# Meeting a Charged and Greasy Face: a Nanobody against a KGK Family Protein

Some protein surfaces ask for two kinds of chemistry at once. The site considered here, on a KGK family protein from the cyanobacterium Anabaena, sets acidic and basic side chains among hydrophobic ones, and it joins helices to flexible-looking loops. A binder must cover the greasy patches without burying a charge badly, and must answer the charges without giving up close packing. The binder is a nanobody, a single antibody domain that reaches its target mainly through three loops, CDR1, CDR2 and CDR3.

Every structure and outcome below is a model's computed opinion of the interface; nothing was measured at the bench.

Target sequence: MNNKYIPLNCGDDILSLGKDIFKISRFKELVIREIRENLMLQTCNSEQQSQGSIIQLFKTVQVGEEVIDISNIQFQFFKDCQLLIRGNKNWQTGKLKVQISISPLGKQADEVYIEFYSDELDEPLTLENLPQISKNMTYSKSYY

Starting nanobody sequence: EVQLVESGGGLVQAGGSLRLSCVASGINANLDAMAWYRQPPGNERDWVATIVLTITEYADSVKGRFTVSRDNAKNTLYLQMNSLEPEDTATYYCWDMLNNIWGQGTLVTVSS

Computed backbone of the complex, before any changes:
């Protein structure tokens, strides 16, 4: 199996997900914001009385008599996508792997790590394999 | 777009008090999820206090001496620091956890 791994360390690379496009740096910000907004949602009992925020549930875990602080929560997802690397002119199709570490109460910085796994073979360029053909797509929204 | 500006730092004698301010400005600025950090000279940035919705939490080293609060009408986060010790000397930063924005910092020096 050829190496299809492309680490996404540059925030200016462009990501296409369905009908939307993003700069990688903006995508990271939006993912963190969505997760934190969800952690701040209020919970209610069956009588619609507030029982506090979801973040309160993730402050600690109780195991027997011990109450243990949760230092971070890790999230991971994969998504089919297209990637345009800065300086390239062709989209690459593949899968995005996103790993996120959230400190619920901000006791540590949040982290987002993104990797891209290309569907295309990692071959040296030769006269026989130029040019590579990419699919054209129509986009309706941009997130910058 | 959101900007944070800390102020209120300065020189204070041990045992003294100081109140830091962090003013948030810009469209969609809010103080729902905020934290204070500090960076002692030559050291890494350390967590000090958090205020998220109604939840407050403090580092063990400052519990009972520091109080975090906010005034949403003024878009201002506060850190009241009492019984200051020389080891509290640091540059203090506020952090908007939702927008992932940090302020520029304000220096606090506690003399013995």
């Amino acid at each position: 199996m050829n190496n299809k791994y492309i680490p996404l360390n540059c925030g200016d690379d462009i990501l296409s997900l369905g009908k939307d496009i993003f700069k990688i740096s903006r995508f990271k910000e939006l993912v963190i914001r969505e997760i934190r907004e969800n952690l701040m949602l209020q919970t209610c009992n069956s009588e619609q009385q507030s029982q506090g925020s979801i973040i309160q549930l993730f402050k600690t875990v109780q195991v027997g008599e011990e109450v243990i602080d949760i230092s971070n929560i890790q999230f991971q997802f994969f998504k089919d996508c297209q990637l345009l690397i800065r300086g390239n002119k062709n989209w690459q199709t593949g899968k995005l792997k996103v790993q996120i570490s959230i400190s619920p109460l901000g006791k540590q910085a949040d982290e987002v790590y993104i990797e891209f796994y290309s569907d295309e073979l990692d071959e040296p360029l030769t006269l026989e394999n130029l040019p590579q053909i990419s699919k054209n797509m129509t986009y309706s929204k941009s997130y910058y | 777009e959101v900007q944070l500006v800390e102020s209120g730092g300065g020189l204070v004698q041990a045992g003294g008090s100081l109140r830091l301010s962090c003013v948030a400005s810009g469209i969609n600025a809010n103080l729902d999820a905020m934290a204070w950090y500090r960076q002692p000279p030559g050291n890494e940035r350390d967590w000090v206090a958090t205020i998220v919705l109604t939840i407050t939490e403090y580092a063990d080293s400052v519990k009972g001496r520091f109080t975090v609060s906010r005034d949403n009408a003024k878009n201002t986060l506060y850190l009241q620091m009492n019984s200051l010790e020389p080891e509290d000397t640091a540059t203090y930063y506020c952090w908007d956890m939702l927008n992932n924005i940090w302020g520029q910092g304000t220096l606090v020096t506690v003399s013995s």

Residues are numbered sequentially along each chain, not by an antibody scheme.

On the target, helices supply E29, I32, R33, R36, E37 and M40, while a loop supplies P104 through D110. In the starting model, the binder's D32 and A33 (CDR1), L53 (CDR2) and L98 (CDR3) all touched target M40. Binder T50, I55 and E57 (CDR2) covered L105, Q56 and K59, with E57 pairing its negative charge with K59. W95 and M97 (CDR3) lay against the loop around G106, and framework Y37 hydrogen-bonded to that loop's backbone. This design was the first current lead.

## 1. T50I/L98Y

The first variant joined a CDR2 swap, T50I, to a CDR3 swap, L98Y. Together they were expected to reduce affinity greatly, so the starting design remained the current lead. T50 had rested on target L105 and hydrogen-bonded to its backbone; L98 had packed against R36 and M40. The model could not place the new side chains with confidence. One possible reason is that tyrosine, larger than leucine and carrying a polar hydroxyl, suited the space beside R36 and M40 poorly.

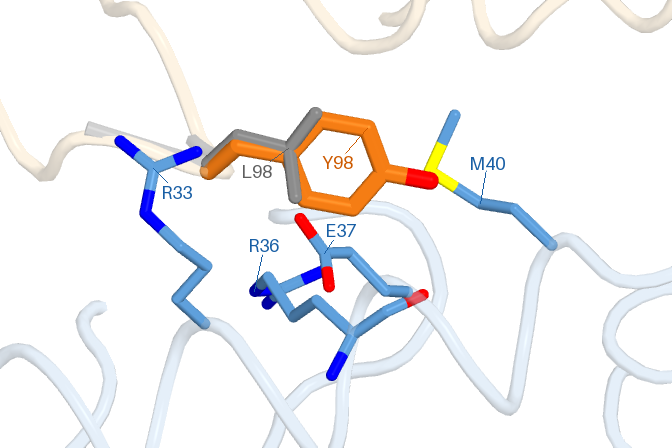
Close-up of L98Y laid onto the earlier design's pose, with the old side chain gray, the new one orange and target residues R33, R36, E37 and M40 blue. The close-ups each come from a single predicted structure, whose polar contacts are dashed; the text counts only contacts that most of the models share.

## 2. L53F/L98P

Next came L53F in CDR2 with L98P in CDR3. A large reduction in affinity was expected, and the current lead stayed unchanged. Both original leucines had touched target M40, and L98 had also covered R36. The variant's binding arrangement was too uncertain to supply replacement contacts. Phenylalanine's greater bulk may have been hard to fit against M40, though the pair cannot show which swap did the harm.

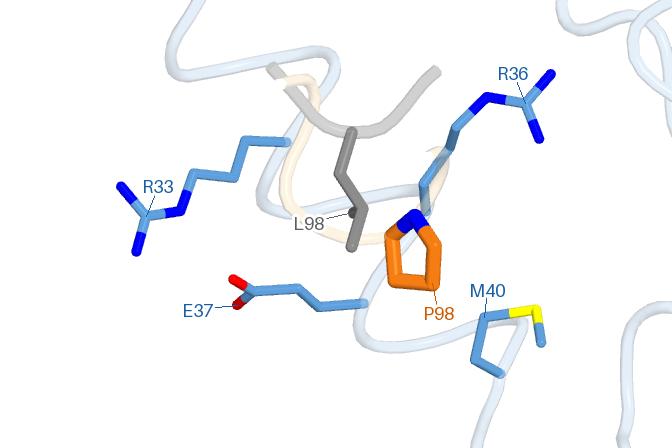
Close-up of L98P, with target residues R33, R36, E37 and M40 drawn.

## 3. D32V/L98R

This variant replaced an acid in CDR1, D32V, and put a base in CDR3, L98R. It, too, was expected to reduce affinity by a wide margin, leaving the starting design in the lead. D32 had packed against M40, and L98 against R36 and M40. No trustworthy new interface emerged. A likely contributor is charge: arginine at 98 would bring a second positive group toward target R36.

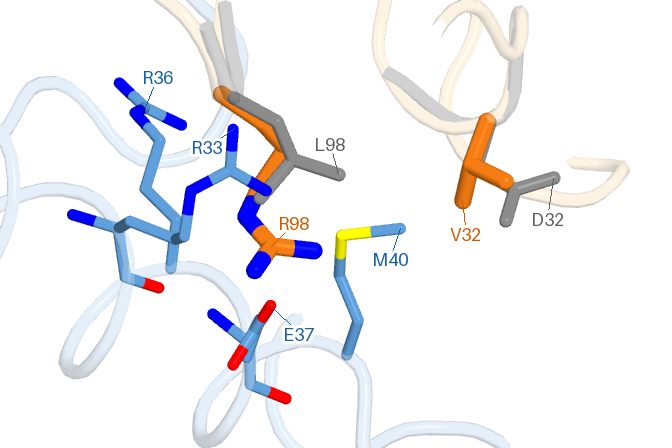
Close-up of L98R and D32V laid onto the earlier design's pose, with target residues R33, R36, E37 and M40 drawn.

## 4. D32Y/M97K

Here D32Y changed CDR1 and M97K changed CDR3. Affinity was expected to fall sharply, and the lead did not move. D32 had touched M40, while M97 had bridged two parts of the site, packing on R36 from the helix and on L105 and G106 from the loop. The model gave no reliable position for either replacement. Lysine's positive charge near R36 may have been unfavorable where methionine had offered a neutral, greasy surface.

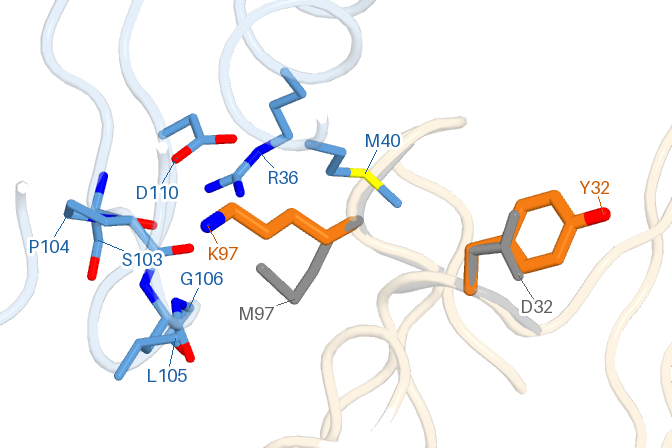
Close-up of M97K and D32Y laid onto the earlier design's pose, with target residues R36, M40, S103, P104, L105, G106 and D110 drawn.

## 5. L53E/N100P

The next pair was L53E in CDR2 and N100P in CDR3. This variant was expected to enhance affinity, and it became the current lead. E53 kept the contact with target M40 and added hydrogen bonds to Q42, S53 and Q56. P100 packed on E29 and I32, where N100 had made no steady contact. W95 also gained A109 and D110, although D32 lost M40, N99 lost its hydrogen bond to R33, and E57 exchanged K59 for K107. The inference is that a polar, charged side chain at 53 suited its polar neighbors, but the proline may have contributed as well.

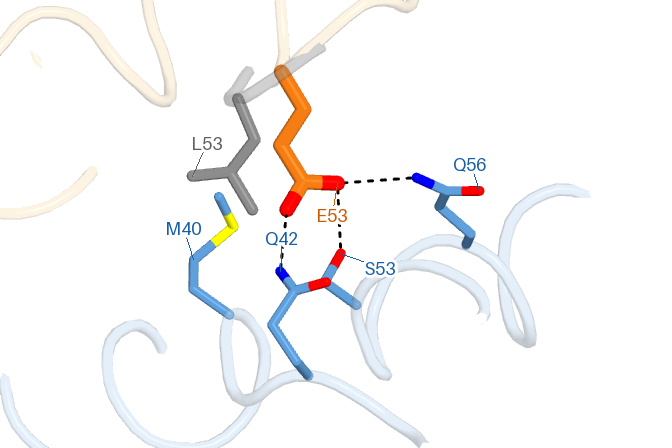
Close-up of L53E, with target residues M40, Q42, S53 and Q56 drawn.

## 6. D32R/T50V

Built on that lead, this variant combined D32R in CDR1 with T50V in CDR2. A further gain in affinity was expected, and both swaps were carried forward. D32 had made only faint contact with M40; R32 packed there and formed a salt bridge with target E37. V50 gave up T50's hydrogen bond to the L105 backbone but packed on L105 and G106. Opposite charges offer a plausible reason for R32's benefit, though the model cannot divide the credit between the swaps.

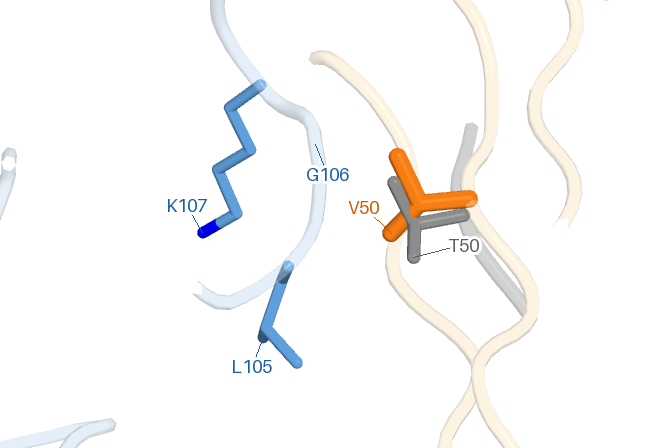
Close-up of T50V, with target residues L105, G106 and K107 drawn.

## 7. E57D/L98E

This variant shortened an acid in CDR2, E57D, and introduced one in CDR3, L98E. It was expected to reduce affinity, plainly but less drastically than the earlier failures, and the current lead was kept. D57 still paired with K107 but no longer reached L105. L98 had packed on R36, E37 and M40; E98 made only glancing contact with them and R33. The salt bridge between binder R32 and target E37 also disappeared. Placing a negative charge near E37 may have cost more than its proximity to R36 returned.

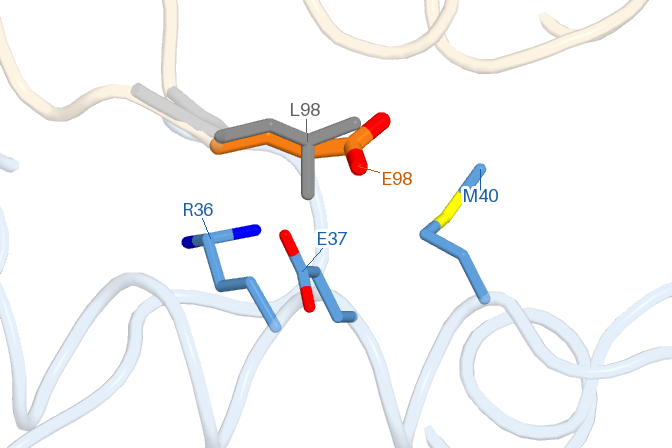
Close-up of L98E, with target residues R36, E37 and M40 drawn.

## 8. V50E/I55Y

Two CDR2 swaps followed, V50E and I55Y. Together they were expected to weaken binding severely, so neither was kept. V50 had covered L105 and G106, while I55 had packed on Q56, K59 and L105. The predicted placement of the variant was too doubtful to read new contacts from it. A charged glutamate in place of valine against L105 is one plausible source of trouble; the larger, aromatic tyrosine may be another.

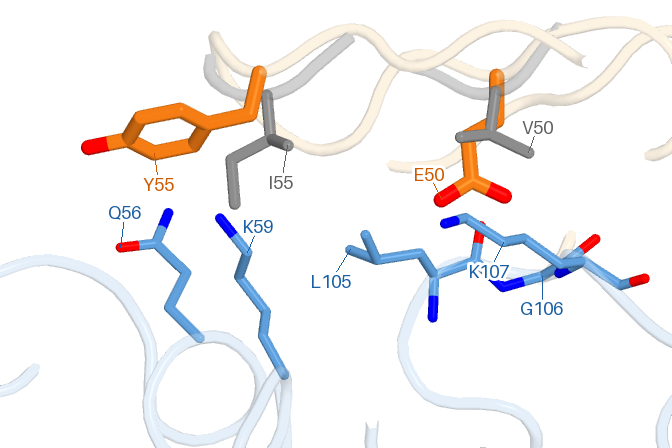
Close-up of I55Y and V50E laid onto the earlier design's pose, with target residues Q56, K59, L105, G106 and K107 drawn.

## 9. V50Q/V52I

V50Q and V52I again altered CDR2. The expected effect was a large loss of affinity, and the lead with V50 and V52 stood. V50 had packed on L105 and G106, and V52 on M40 and L105. Neither new side chain was placed confidently. Glutamine is larger and more polar than valine, which may have made it a poor partner for L105, but V52I was not tested apart from it.

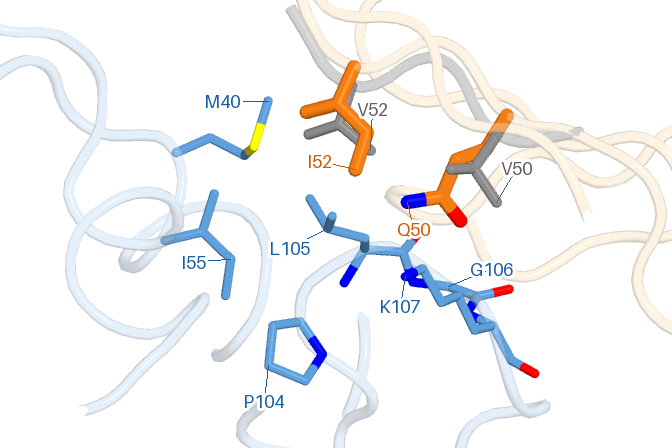
Close-up of V52I and V50Q laid onto the earlier design's pose, with target residues M40, I55, P104, L105, G106 and K107 drawn.

## 10. A33I/P100N

This variant paired A33I in CDR1 with P100N in CDR3, the latter restoring the starting residue. Affinity was expected to drop far below that of the current lead, which was retained. A33 had made slight contact with M40, and P100 had covered E29 and I32. No dependable arrangement was predicted for the replacements. The added bulk of isoleucine may have crowded the surface near M40, while returning to asparagine put the proline's packing at risk.

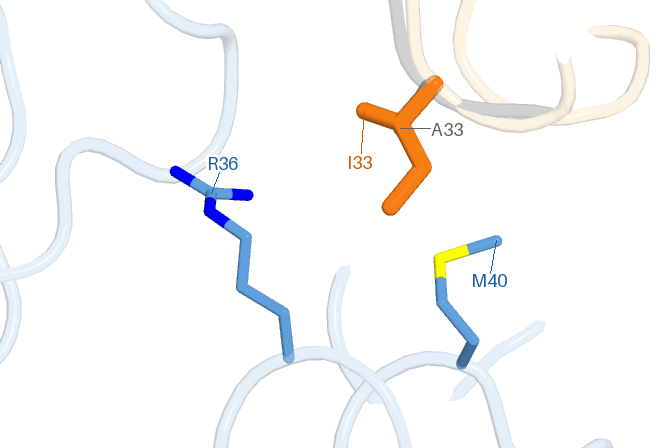
Close-up of A33I, with target residues R36 and M40 drawn.

## 11. E53M/M97F

E53M in CDR2 and M97F in CDR3 were tried together. They were expected to reduce affinity strongly, and the current lead survived intact. E53 had packed on M40, and M97 had joined R36 to L105 and G106. The model left the new contacts unresolved. Methionine lacks glutamate's charge and polar group, a possible handicap beside Q42 and S53; the aromatic bulk at 97 could also have mattered.

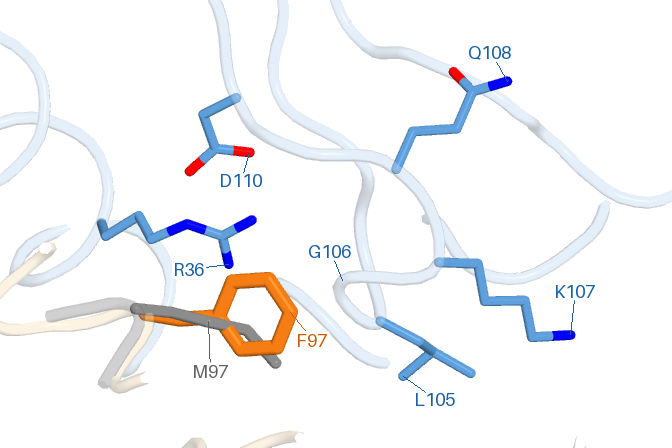
Close-up of M97F laid onto the earlier design's pose, with target residues R36, L105, G106, K107, Q108 and D110 drawn.

## 12. L98V/N99S

Both swaps, L98V and N99S, lay side by side in CDR3. The combination was expected to enhance affinity and became the current lead. V98 still packed on R36 and E37 but gave up L98's contact with M40. S99 preserved the hydrogen bond from the binder's backbone to target R33, and E53 gained packing on S53. A smaller hydrophobic side chain may have suited position 98, but these modest contact changes do not fully explain the gain or separate the two swaps.

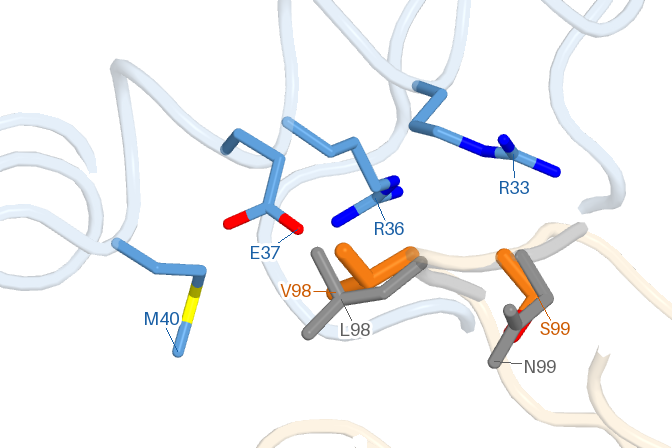
Close-up of L98V and N99S, with target residues R33, R36, E37 and M40 drawn.

## 13. A33L/E53N

A33L enlarged a CDR1 side chain while E53N shortened one in CDR2. A severe loss of affinity was expected, and the lead kept A33 and E53. Alanine had packed on M40; glutamate had touched M40, S53 and Q56 and hydrogen-bonded to Q42. The modelled pose of the variant was not reliable. Asparagine is shorter and uncharged, so it may not have replaced glutamate's reach, while leucine brought extra bulk toward M40.

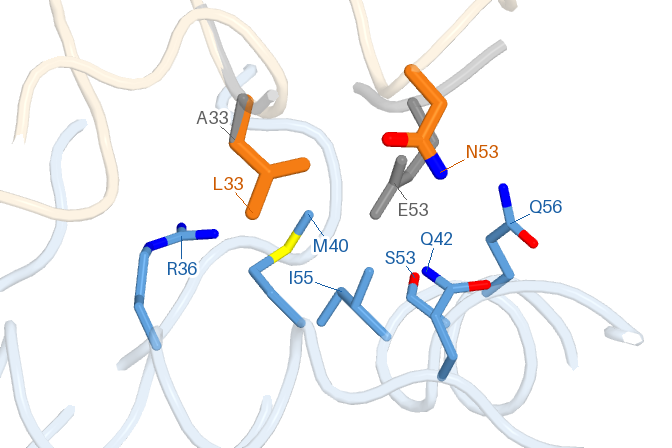
Close-up of E53N and A33L laid onto the earlier design's pose, with target residues R36, M40, Q42, S53, I55 and Q56 drawn.

## 14. W95I/V98Q

This CDR3 variant carried W95I and V98Q. It was expected to reduce affinity greatly and was not carried forward. W95 had spread across G106, Q108, A109 and D110; V98 had packed on R36 and E37. The replacements had no well-supported placement. Isoleucine offers less surface than tryptophan and no aromatic ring, a reasonable explanation for part of the loss, though V98Q also exchanged a greasy side chain for a polar one.

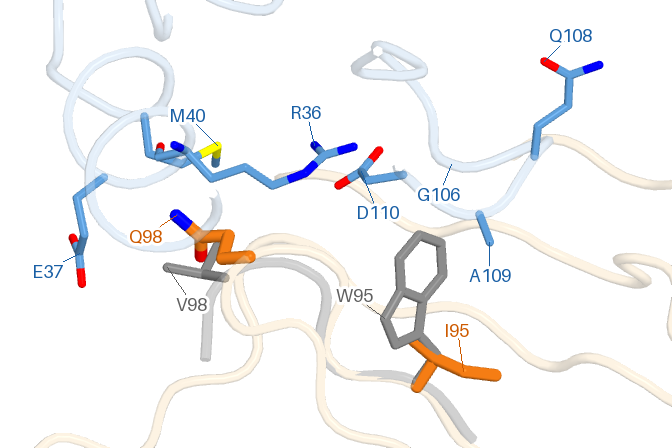
Close-up of V98Q and W95I laid onto the earlier design's pose, with target residues R36, E37, M40, G106, Q108, A109 and D110 drawn.

## 15. I55A/W95G

I55A in CDR2 and W95G in CDR3 both removed side-chain bulk. Their joint effect was expected to be a steep fall in affinity, so the current lead held. I55 had covered Q56, K59 and L105, while W95 had covered G106 through D110 except K107. Without a confident pose, the remaining contacts could not be judged. The likely problem was lost packing surface, but the pair does not reveal which loss mattered more.

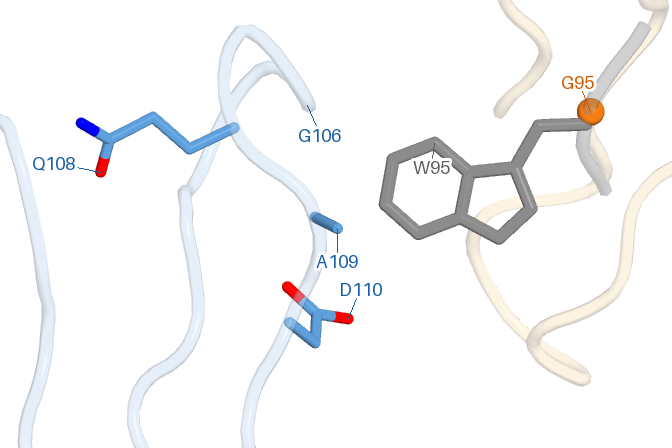
Close-up of W95G laid onto the earlier design's pose, with target residues G106, Q108, A109 and D110 drawn.

## 16. A33V/S99N

A33V made CDR1 slightly larger, and S99N restored the starting residue in CDR3. Affinity was expected to decline markedly, and the lead was unchanged. V33 still packed on M40, and N99 kept the backbone hydrogen bond to R33. V98 gained M40 but lost E37, E53 lost M40, and E57 lost L105. These shifts hint at a disturbed fit, yet the contacts do not account for so large a decline.

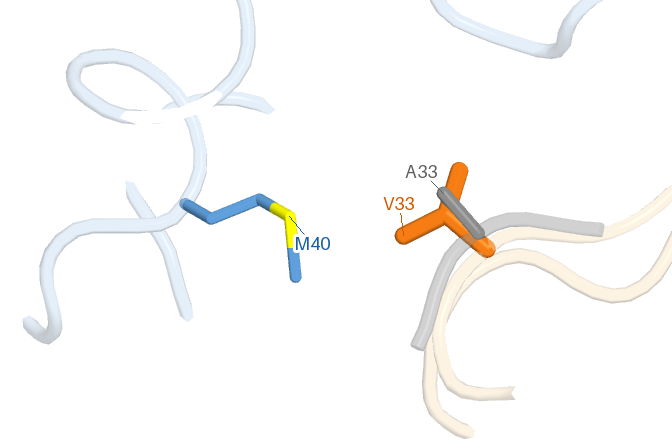
Close-up of A33V, with target residue M40 drawn.

## 17. I55M/V98A

The pair I55M and V98A changed one hydrophobic side chain in CDR2 and trimmed another in CDR3. It was expected to reduce affinity substantially, and neither swap was adopted. I55 had packed on Q56, K59 and L105, and V98 on R36 and E37. The model could not settle the variant's interface. Alanine offers less surface than valine, which may have weakened the cover over R36 and E37; methionine's separate effect remains unknown.

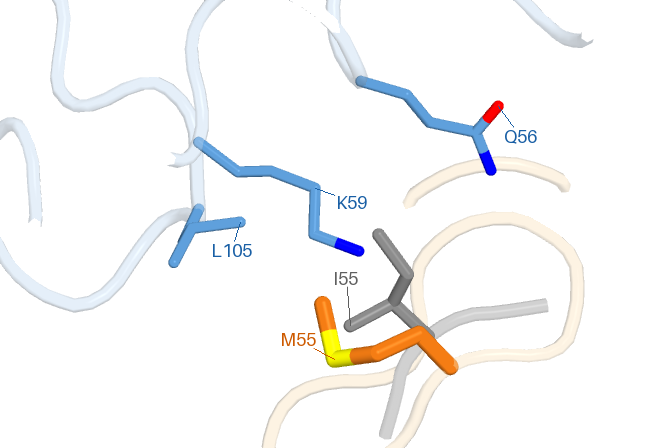
Close-up of I55M, with target residues Q56, K59 and L105 drawn.

## What this target wants from a binder

The best design overall was the lead from the twelfth variant, carrying D32R, T50V, L53E, L98V, N99S and N100P. It was expected to bind far more strongly than the starting nanobody, and its modelled interface was confident.

Final nanobody sequence: EVQLVESGGGLVQAGGSLRLSCVASGINANLRAMAWYRQPPGNERDWVAVIVETITEYADSVKGRFTVSRDNAKNTLYLQMNSLEPEDTATYYCWDMVSPIWGQGTLVTVSS

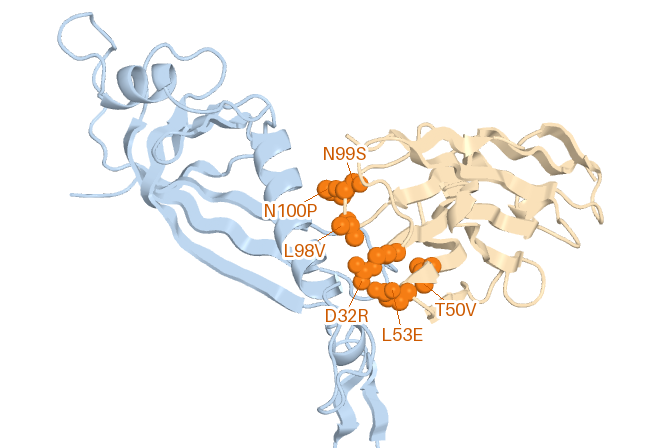
The whole final complex, with the target pale blue, the binder pale orange and the side chains that differ from the start shown as orange spheres.

The predictions favor a binder that reads this site as two linked surfaces. Toward the target's 104–110 loop, they favor broad aromatic cover from W95, compact hydrophobic packing from V50, and the greasy, uncharged M97, which also reaches R36. I55 and V52 complete the CDR2 packing. Every replacement tried at 52, 55, 95 or 97 was expected to reduce affinity, but always alongside another swap, so the cost of each remains uncertain.

Around M40, small A33 appears preferable to the larger hydrophobic residues tested. E53 suits the mixed surface of M40, Q42, S53 and Q56; phenylalanine, methionine and asparagine all appeared in losing pairs. R32 packs on M40, and its salt bridge with E37 appeared when it was introduced but is not among the final model's contacts. E57 can answer K59 and K107, with aspartate a less promising substitute.

In CDR3, the evidence favors valine at 98, a modest hydrophobic side chain against R36 and E37. Larger, charged, polar and smaller alternatives all fared poorly in combinations. S99 keeps a backbone hydrogen bond to R33, but asparagine can do so too, so that contact alone does not justify serine. P100 adds cover over E29 and I32.

The cautious design rule is to keep the hydrophobic contacts compact, place charge where an opposite charge or polar neighbors can meet it, and avoid adding bulk near M40 or positive charge near R36. Because the swaps came in pairs, these are preferences to test one at a time, not settled rules.